Biochemist: The target is a beta-lactamase hydrolase-like protein phosphatase-like domain-containing protein from Pseudomonadota: MTALLELTDTLSMAGQIQPADVAQLAAAGYETIICNRPDDEEPHQPSMDSIEEACAEAGVTFVRYPVTALTFPGDDLAAMDDAMNSGKKTLAYCRSGARSTNLWVATLAGEERQAAAVRAQQLGIPLSFVMQLG

The starting binder is a nanobody, numbered sequentially rather than by an antibody scheme: ELQLVESGGGLVQAGGSLTVSCAASGDISGVGLMGWSRQAPGKERELVAEIFSNGKANYADTVKGRFTISRDNAKNTLYLQMNSLKPEDTAMYYCAAVEIKNFDDVLHWGQGTQVTVSG

Modelled complex:
């Protein structure tokens, strides 16, 4: 299982997870898993369907919000704000975690966004996607 | 550094067809995602179509059924076939490629090719 990086007390992010990881995440108290990665980006990538099935078996809410560098920040950033910033223990994942972190920063405004950007930098996560929004 | 050069733009009548091409300076077989975006005067750049290395394509609703994206990895070339063109399709069309480099996705843009559809 890829290492988890804590963004807030309730939000963590990761690179690609496996269906088998979901039971461990549920046991650790995660209530929501968000996928920010489109299917078929790489060979042998687990499908969102397979992760969703594992989430259903474990009682974890699965949220689909795939983005690429070309579609960032997607069509419904308010939905990502609701999911990422709800206060429920949440994991967001993509290929490496960078897209998910950039989406999180994009959900915030003003001083909160500035603080989130600082957190991302402290964790060594490039903000390349947020920067392209201009 | 991967370089992208678009060509094939021009003036075309409404209802006509046009193919724009994007030549890459290097091997694109390992480039996970390529696409076309467009920008009309006074508007923001918008995604037109994208295609993954396995050939899976996605299209903006405004072009579905009229446009076809394809990539020829042997020729390091991306194509956009545009049919049933409308004046609203008038824009600068930009080629894009997304390289995966370790932790980050690196986005490359071409300089664009102008497509003008007259009614």
């Amino acid at each position: 299982m890829t290492a988890l990086l804590e963004l807030t007390d309730t939000l963590s992010m990761a690179g690609q997870i496996q269906p088998a990881d979901v039971a461990q995440l549920a046991a650790a108290g995660y209530e929501t898993i968000i996928c920010n990665r489109p299917d078929d980006e790489e060979p042998h990538q687990p499908s969102m369907d397979s992760i969703e099935e594992a989430c259903a078996e474990a009682g974890v809410t699965f949220v689909r919000y795939p983005v690429t560098a070309l579609t960032f920040p997607g069509d419904d950033l308010a939905a990502m704000d609701d999911a990422m910033n709800s206060g429920k223990k949440t994991l967001a994942y993509c290929r490496s975690g960078a897209r998910s972190t950039n989406l999180w920063v994009a959900t915030l405004a003003g001083e909160e966004r500035q603080a989130a950007a600082v957190r991302a930098q402290q964790l060594g996560i490039p903000l390349s996607f947020v920067m392209q929004l201009g | 550094e991967l370089q992208l050069v678009e060509s094939g733009g021009g003036l075309v009548q409404a209802g006509g067809s046009l193919t724009v091409s994007c030549a890459a300076s290097g091997d694109i077989s390992g480039v996970g995602l390529m696409g076309w975006s467009r920008q009309a005067p006074g508007k923001e750049r918008e995604l037109v179509a994208e295609i993954f290395s396995n050939g899976k394509a996605n299209y903006a609703d405004t072009v579905k059924g009229r446009f076809t994206i394809s990539r020829d990895n042997a020729k390091n070339t991306l194509y956009l076939q545009m049919n049933s063109l409308k004046p609203e399709d008038t824009a600068m069309y930009y080629c894009a490629a997304v390289e995966i480099k370790n932790f980050d996705d690196v986005l490359h843009w071409g300089q664009g090719t102008q497509v003008t559809v007259s009614g």

Where do they meet?

Structural biologist: All structures and outcomes here are computed predictions, not measurements. Target L70 lies against binder L33, L47, L107 and W109. The binder's CDR2 loop meets target P38, E41 and T68, while CDR3 reaches target A69, R95, S96, R99, P126, S128 and F129.

Biochemist: Binder M34 grazes target L70, while binder D105 forms salt bridges with target R95 and R99 and rests on F129. What does M34L+D105S do to the interaction?

Structural biologist: It is predicted to loosen it greatly. No reliable binding pose emerges, and neither substitution can be blamed alone.

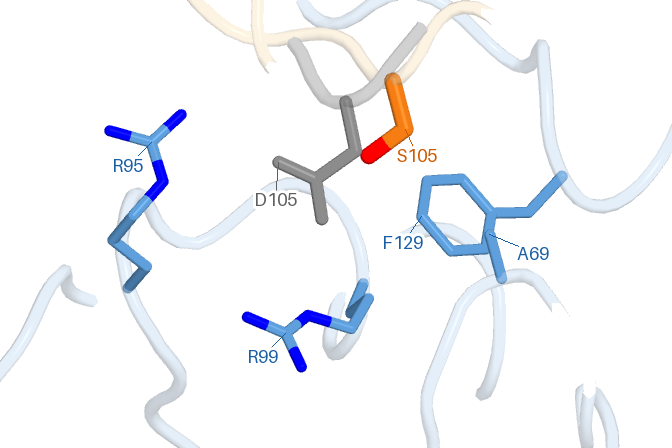
D105S is shown with the old side chain gray, the new one orange, and target R95, R99 and F129 blue. Here and below, any dashes link polar atoms that lie close in one sampled model; the text goes by what most predictions agree on, which may be fewer bonds.

Biochemist: Binder D104 touches target P126 and hydrogen-bonds to target S128, with a backbone bond to R95. Could D104I boost binding?

Structural biologist: No, predicted binding falls sharply, leaving no dependable pose. Isoleucine's side chain cannot hydrogen-bond, which may contribute.

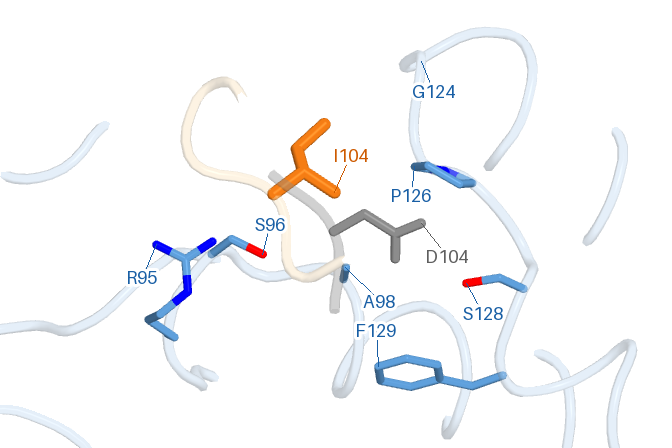
D104I is shown beside target R95, P126 and S128.

Biochemist: G35Y+D104E changes that same aspartate and a glycine that skims target L70. How would you characterise the outcome?

Structural biologist: Severely impaired binding is predicted, with no convincing pose. Glutamate keeps the charge but may reach too far, or tyrosine may crowd the interface.

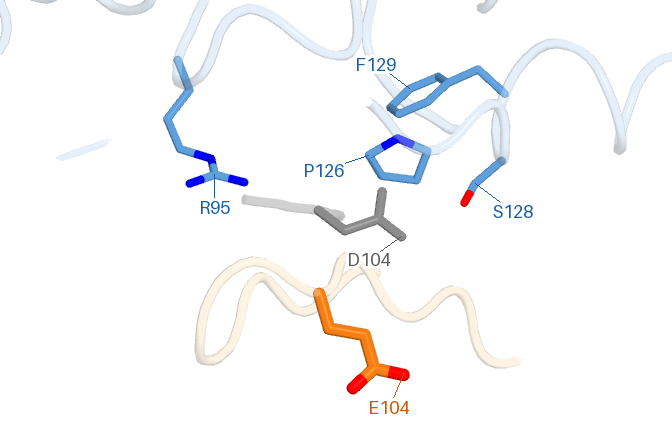
D104E is laid onto the earlier design's pose, near target R95, P126 and S128.

Biochemist: In CDR1, binder L33 rests against target T68 and L70. Is L33M expected to enhance or reduce affinity?

Structural biologist: To reduce it greatly. Branched leucine may fit better than flexible methionine, but there is no trustworthy pose to explain so large an effect.

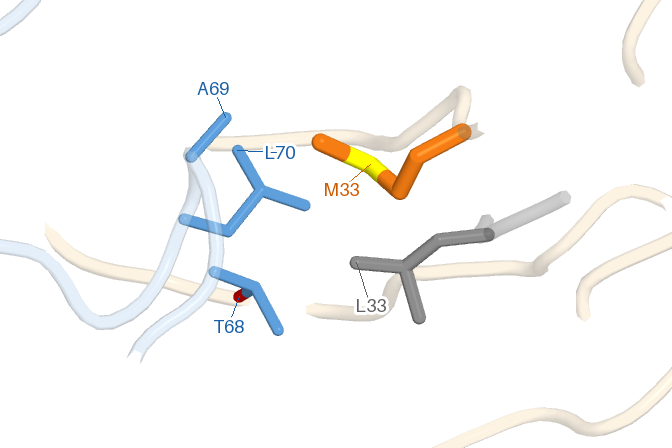
L33M is shown beside target T68, A69 and L70.

Biochemist: Binder F103 touches target S96 and P126, with a backbone hydrogen bond to S96, and binder D105 pairs with the target arginines. Does F103Q+D105Y make the binder stick better?

Structural biologist: No, modelled binding is worse. The tyrosine hydrogen-bonds to target R99 and touches F129, but the glutamine finds no stable partner. Binder N102 and D104 also lose their backbone bonds to target R95, suggesting a less well seated loop.

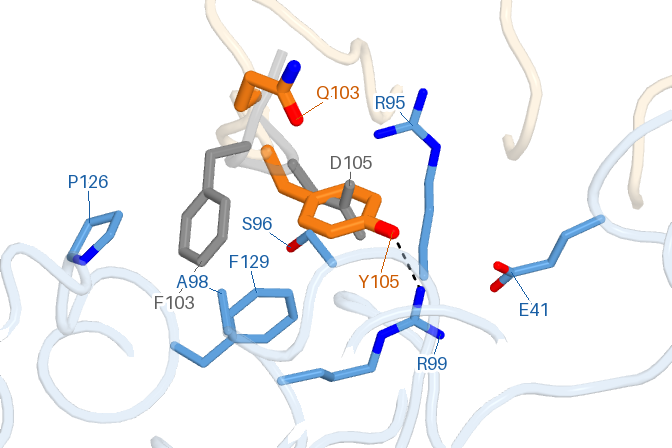
F103Q+D105Y is shown near target S96, R99, P126 and F129.

Biochemist: Binder E50 hydrogen-bonds to target T68, as binder D104 does to target S128. Can E50V+D104I be regarded as beneficial?

Structural biologist: No, it is predicted to be highly detrimental, with no reliable pose. D104I does that alone, so this says little about E50V.

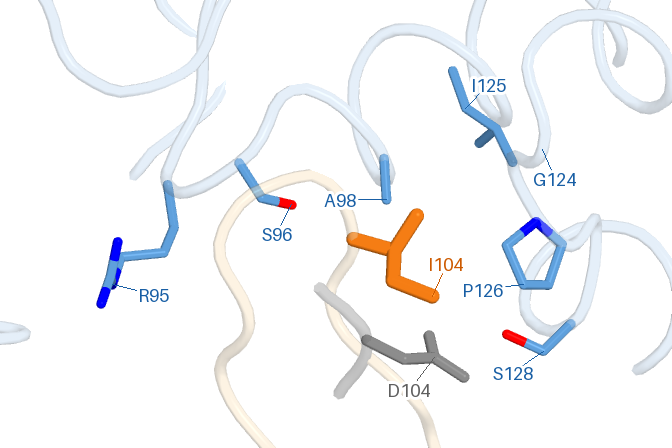
D104I is shown near target R95, S96, P126 and S128.

Biochemist: The start is still the best design so far. What does F103I do, replacing the ring that lies on target S96 and P126?

Structural biologist: It tightens the predicted interaction and is carried forward. Isoleucine keeps those contacts, adding target I125 and a backbone hydrogen bond to target R95. Its shape may help the loop settle.

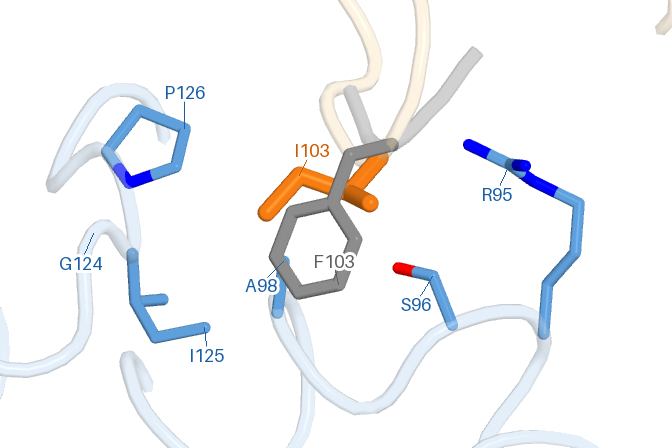
F103I is shown beside target R95, S96, I125 and P126.

Biochemist: Binder N102 and D104 both make backbone bonds to target R95. Could N102Y+D104S strengthen binding?

Structural biologist: No, it is expected to weaken it greatly. The tyrosine keeps its bond to target R95 and binder K101 gains one, but the serine loses its own, despite retaining target P126 and S128. Binder I103 stops packing against target S96 and I125, so the pair probably disturbs the loop's fit.

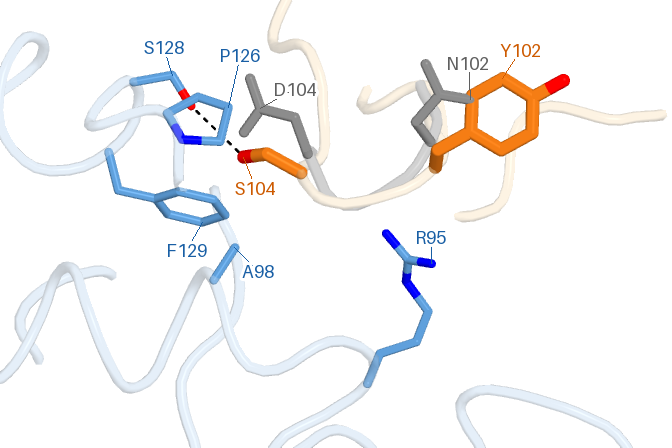
N102Y+D104S is shown near target R95, P126 and S128.

Biochemist: What is the outcome of D105P, which removes the aspartate bridging target R95 and R99?

Structural biologist: Heavily impaired binding is predicted, without a credible pose. Proline restricts the backbone and lacks an amide hydrogen, which may distort CDR3.

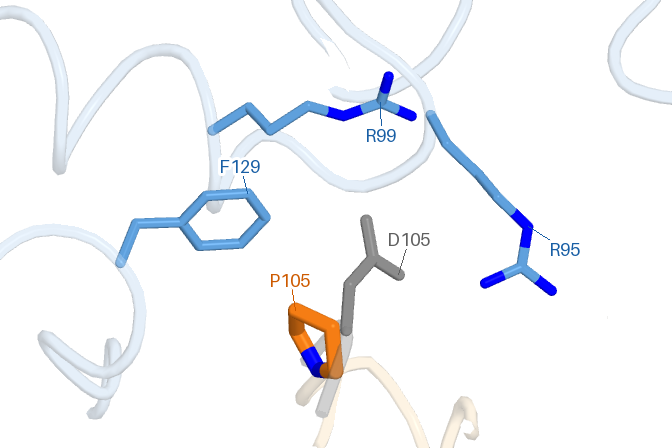
D105P is shown beside target R95, R99 and F129.

Biochemist: L33D+D104Y replaces the leucine on target T68 and L70 and the aspartate bonded to target S128. Should affinity rise or fall?

Structural biologist: It is expected to fall. The pose shifts, with the tyrosine against target S96, A98, I125 and P126, and CDR3 loses backbone bonds. Binder D33 sits near target E41, where like charges probably repel.

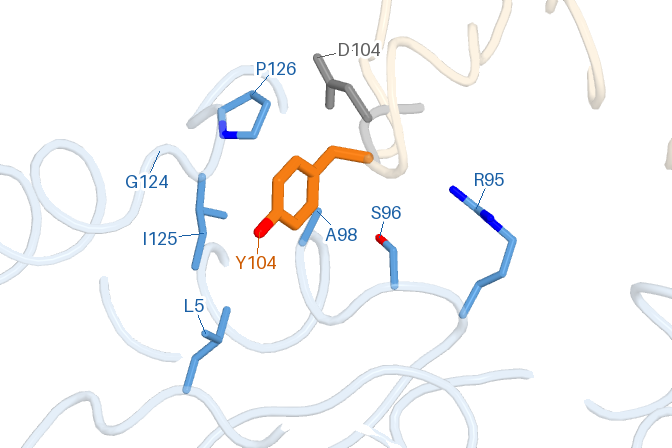
D104Y is shown near target S96, A98, I125 and P126.

Biochemist: Binder F52 lies against target P38 and E41. Does F52R help the binder hold on?

Structural biologist: No, predicted binding stays roughly level, so phenylalanine remains. Arginine only brushes the target's acidic loop, and binder E50 loses its bond to target T68. General charge attraction may offset the lost contacts.

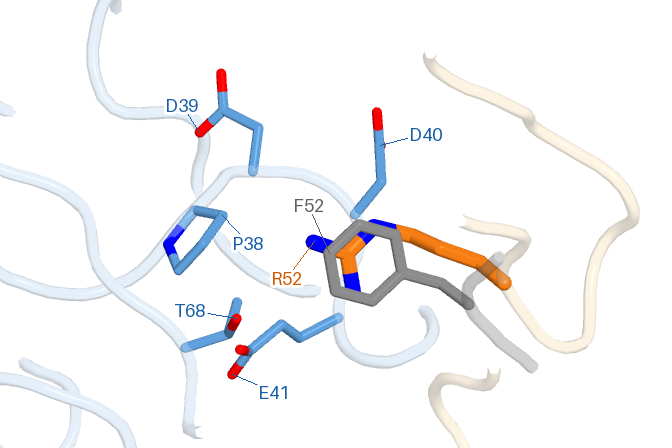
F52R is shown beside target P38, D39, D40, E41 and T68.

Biochemist: In CDR2, binder N54 scarcely reaches target D40, while in CDR3, N102 has its backbone bond to target R95. Is N54T+N102G beneficial?

Structural biologist: Yes, the predicted benefit is large, and both substitutions join F103I in the best design so far. Threonine hydrogen-bonds to the backbone of target D40 and fits against E42 and P43, while glycine keeps the R95 bond. Binder A96 gains target L70, although binder K56 loses a salt bridge to target D40 and binder I103 leaves target I125. The threonine's contacts offer a plausible reason, but glycine's flexibility could matter too.

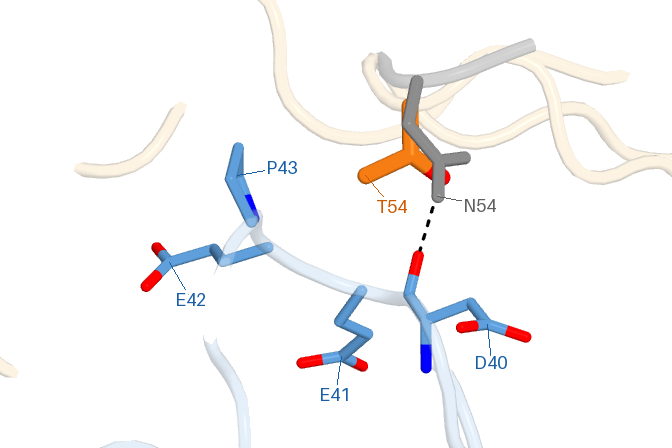
N54T is shown beside target D40, E42 and P43.

Biochemist: Binder F52 now touches target P38, E41 and T68. What does F52H do to the interaction?

Structural biologist: Nothing notable in the prediction, and it is not kept. Histidine rests only on target E41, so a smaller ring seems sufficient.

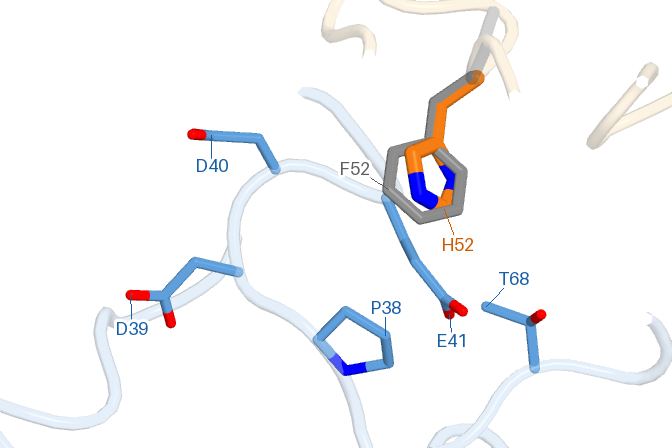
F52H is shown near target P38, E41 and T68.

Biochemist: Could F52G, removing the side chain from that same patch, boost binding?

Structural biologist: No, computed binding declines. Glycine makes no lasting contact, and binder T54 loses target P43. Binder S53 gains a bond to the backbone of target E41, and binder K56 regains its salt bridge, but these apparently cannot replace the missing bulk.

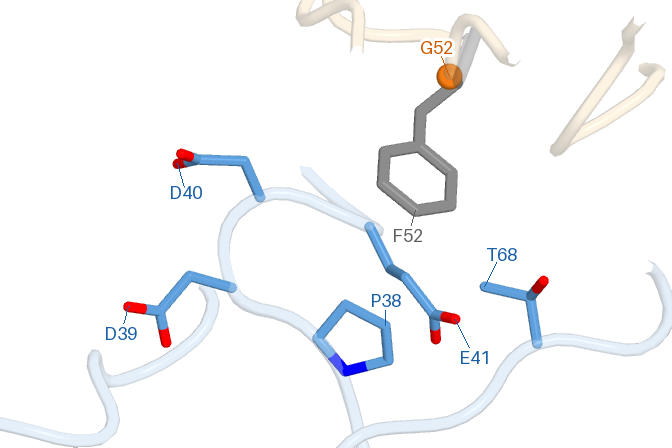
F52G is shown near target P38, D40, E41 and T68.

Biochemist: Binder D105 still pairs with target R95 and R99 and touches F129. How does D105F fare?

Structural biologist: Improved binding is predicted, and it is carried forward. The ring lies against target A69, S128 and F129, while binder V98 gains target L70 and binder I103 recovers target I125. Nonpolar packing seems to outweigh losing the salt bridges and several other CDR3 contacts with target R95 and S96.

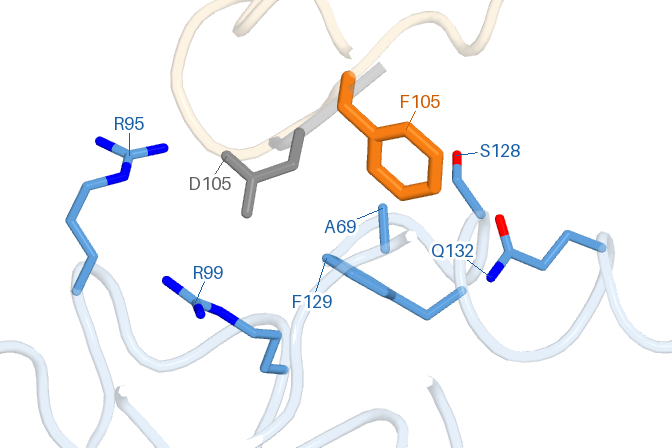
D105F is shown beside target A69, R95, R99, S128 and F129.

Biochemist: Binder T54 holds target D40, E42 and P43, and binder F105 covers target A69, S128 and F129. Is T54D+F105L expected to enhance or reduce affinity?

Structural biologist: To reduce it greatly. Aspartate hardly meets target D40, leucine retains only target F129, and binder F52 loses target T68. Repulsion from the acidic loop and reduced packing could both contribute.

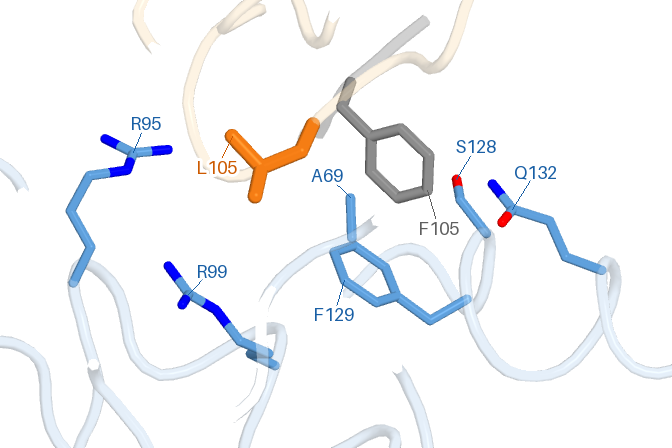
F105L is shown near target A69, S128 and F129.

Biochemist: Binder I103 sits on target S96, I125 and P126. Does I103Y make the binder stick better?

Structural biologist: No, modelled binding stays about where it is, and isoleucine is retained. Tyrosine keeps those contacts and adds target A98, suggesting room for a ring but no advantage to one.

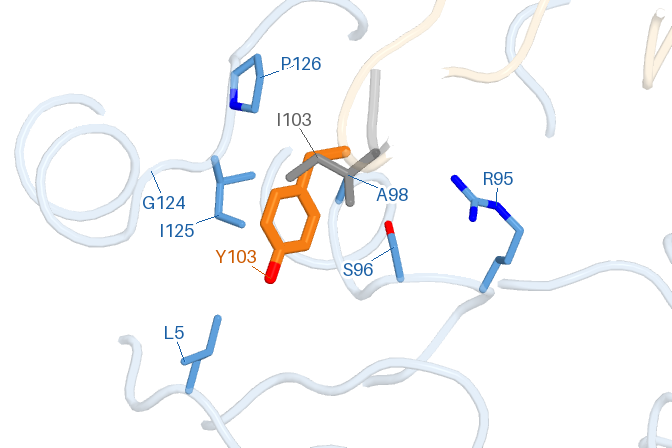
I103Y is shown beside target S96, A98, I125 and P126.

Biochemist: Which design comes out best overall?

Structural biologist: The one carrying N54T+N102G+F103I+D105F, which has a confidently modelled interface and is predicted to bind far better than the start: ELQLVESGGGLVQAGGSLTVSCAASGDISGVGLMGWSRQAPGKERELVAEIFSTGKANYADTVKGRFTISRDNAKNTLYLQMNSLKPEDTAMYYCAAVEIKGIDFVLHWGQGTQVTVSG

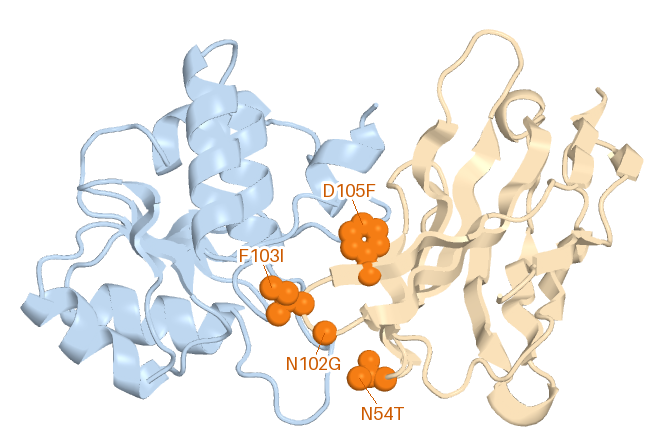
The whole final complex shows the target in pale blue and the binder in pale orange, with side chains that differ from the start as orange spheres.

Biochemist: What does this target want from a binder?

Structural biologist: The predictions favor a nonpolar surround for target L70, supplied by binder L33, L47, A96, V98 and W109, with binder E50 hydrogen-bonding to target T68. At the target's acidic loop, they favor a sizeable side chain at binder position 52, where phenylalanine, histidine and arginine all serve. Small, polar threonine at 54 is favored together with glycine at 102, though their effects are not separated.

In CDR3, they favor isoleucine or tyrosine at 103 against target I125 and P126, aspartate at 104 bonded to target S128, and phenylalanine at 105 against target F129, even at the cost of salt bridges.

They argue against methionine at binder position 33, glycine at 52, isoleucine at 104 and proline at 105. Other replacements for binder D104, and aspartate at 33 or 54 near the acidic loop, also look unfavorable, though that evidence comes only from paired substitutions.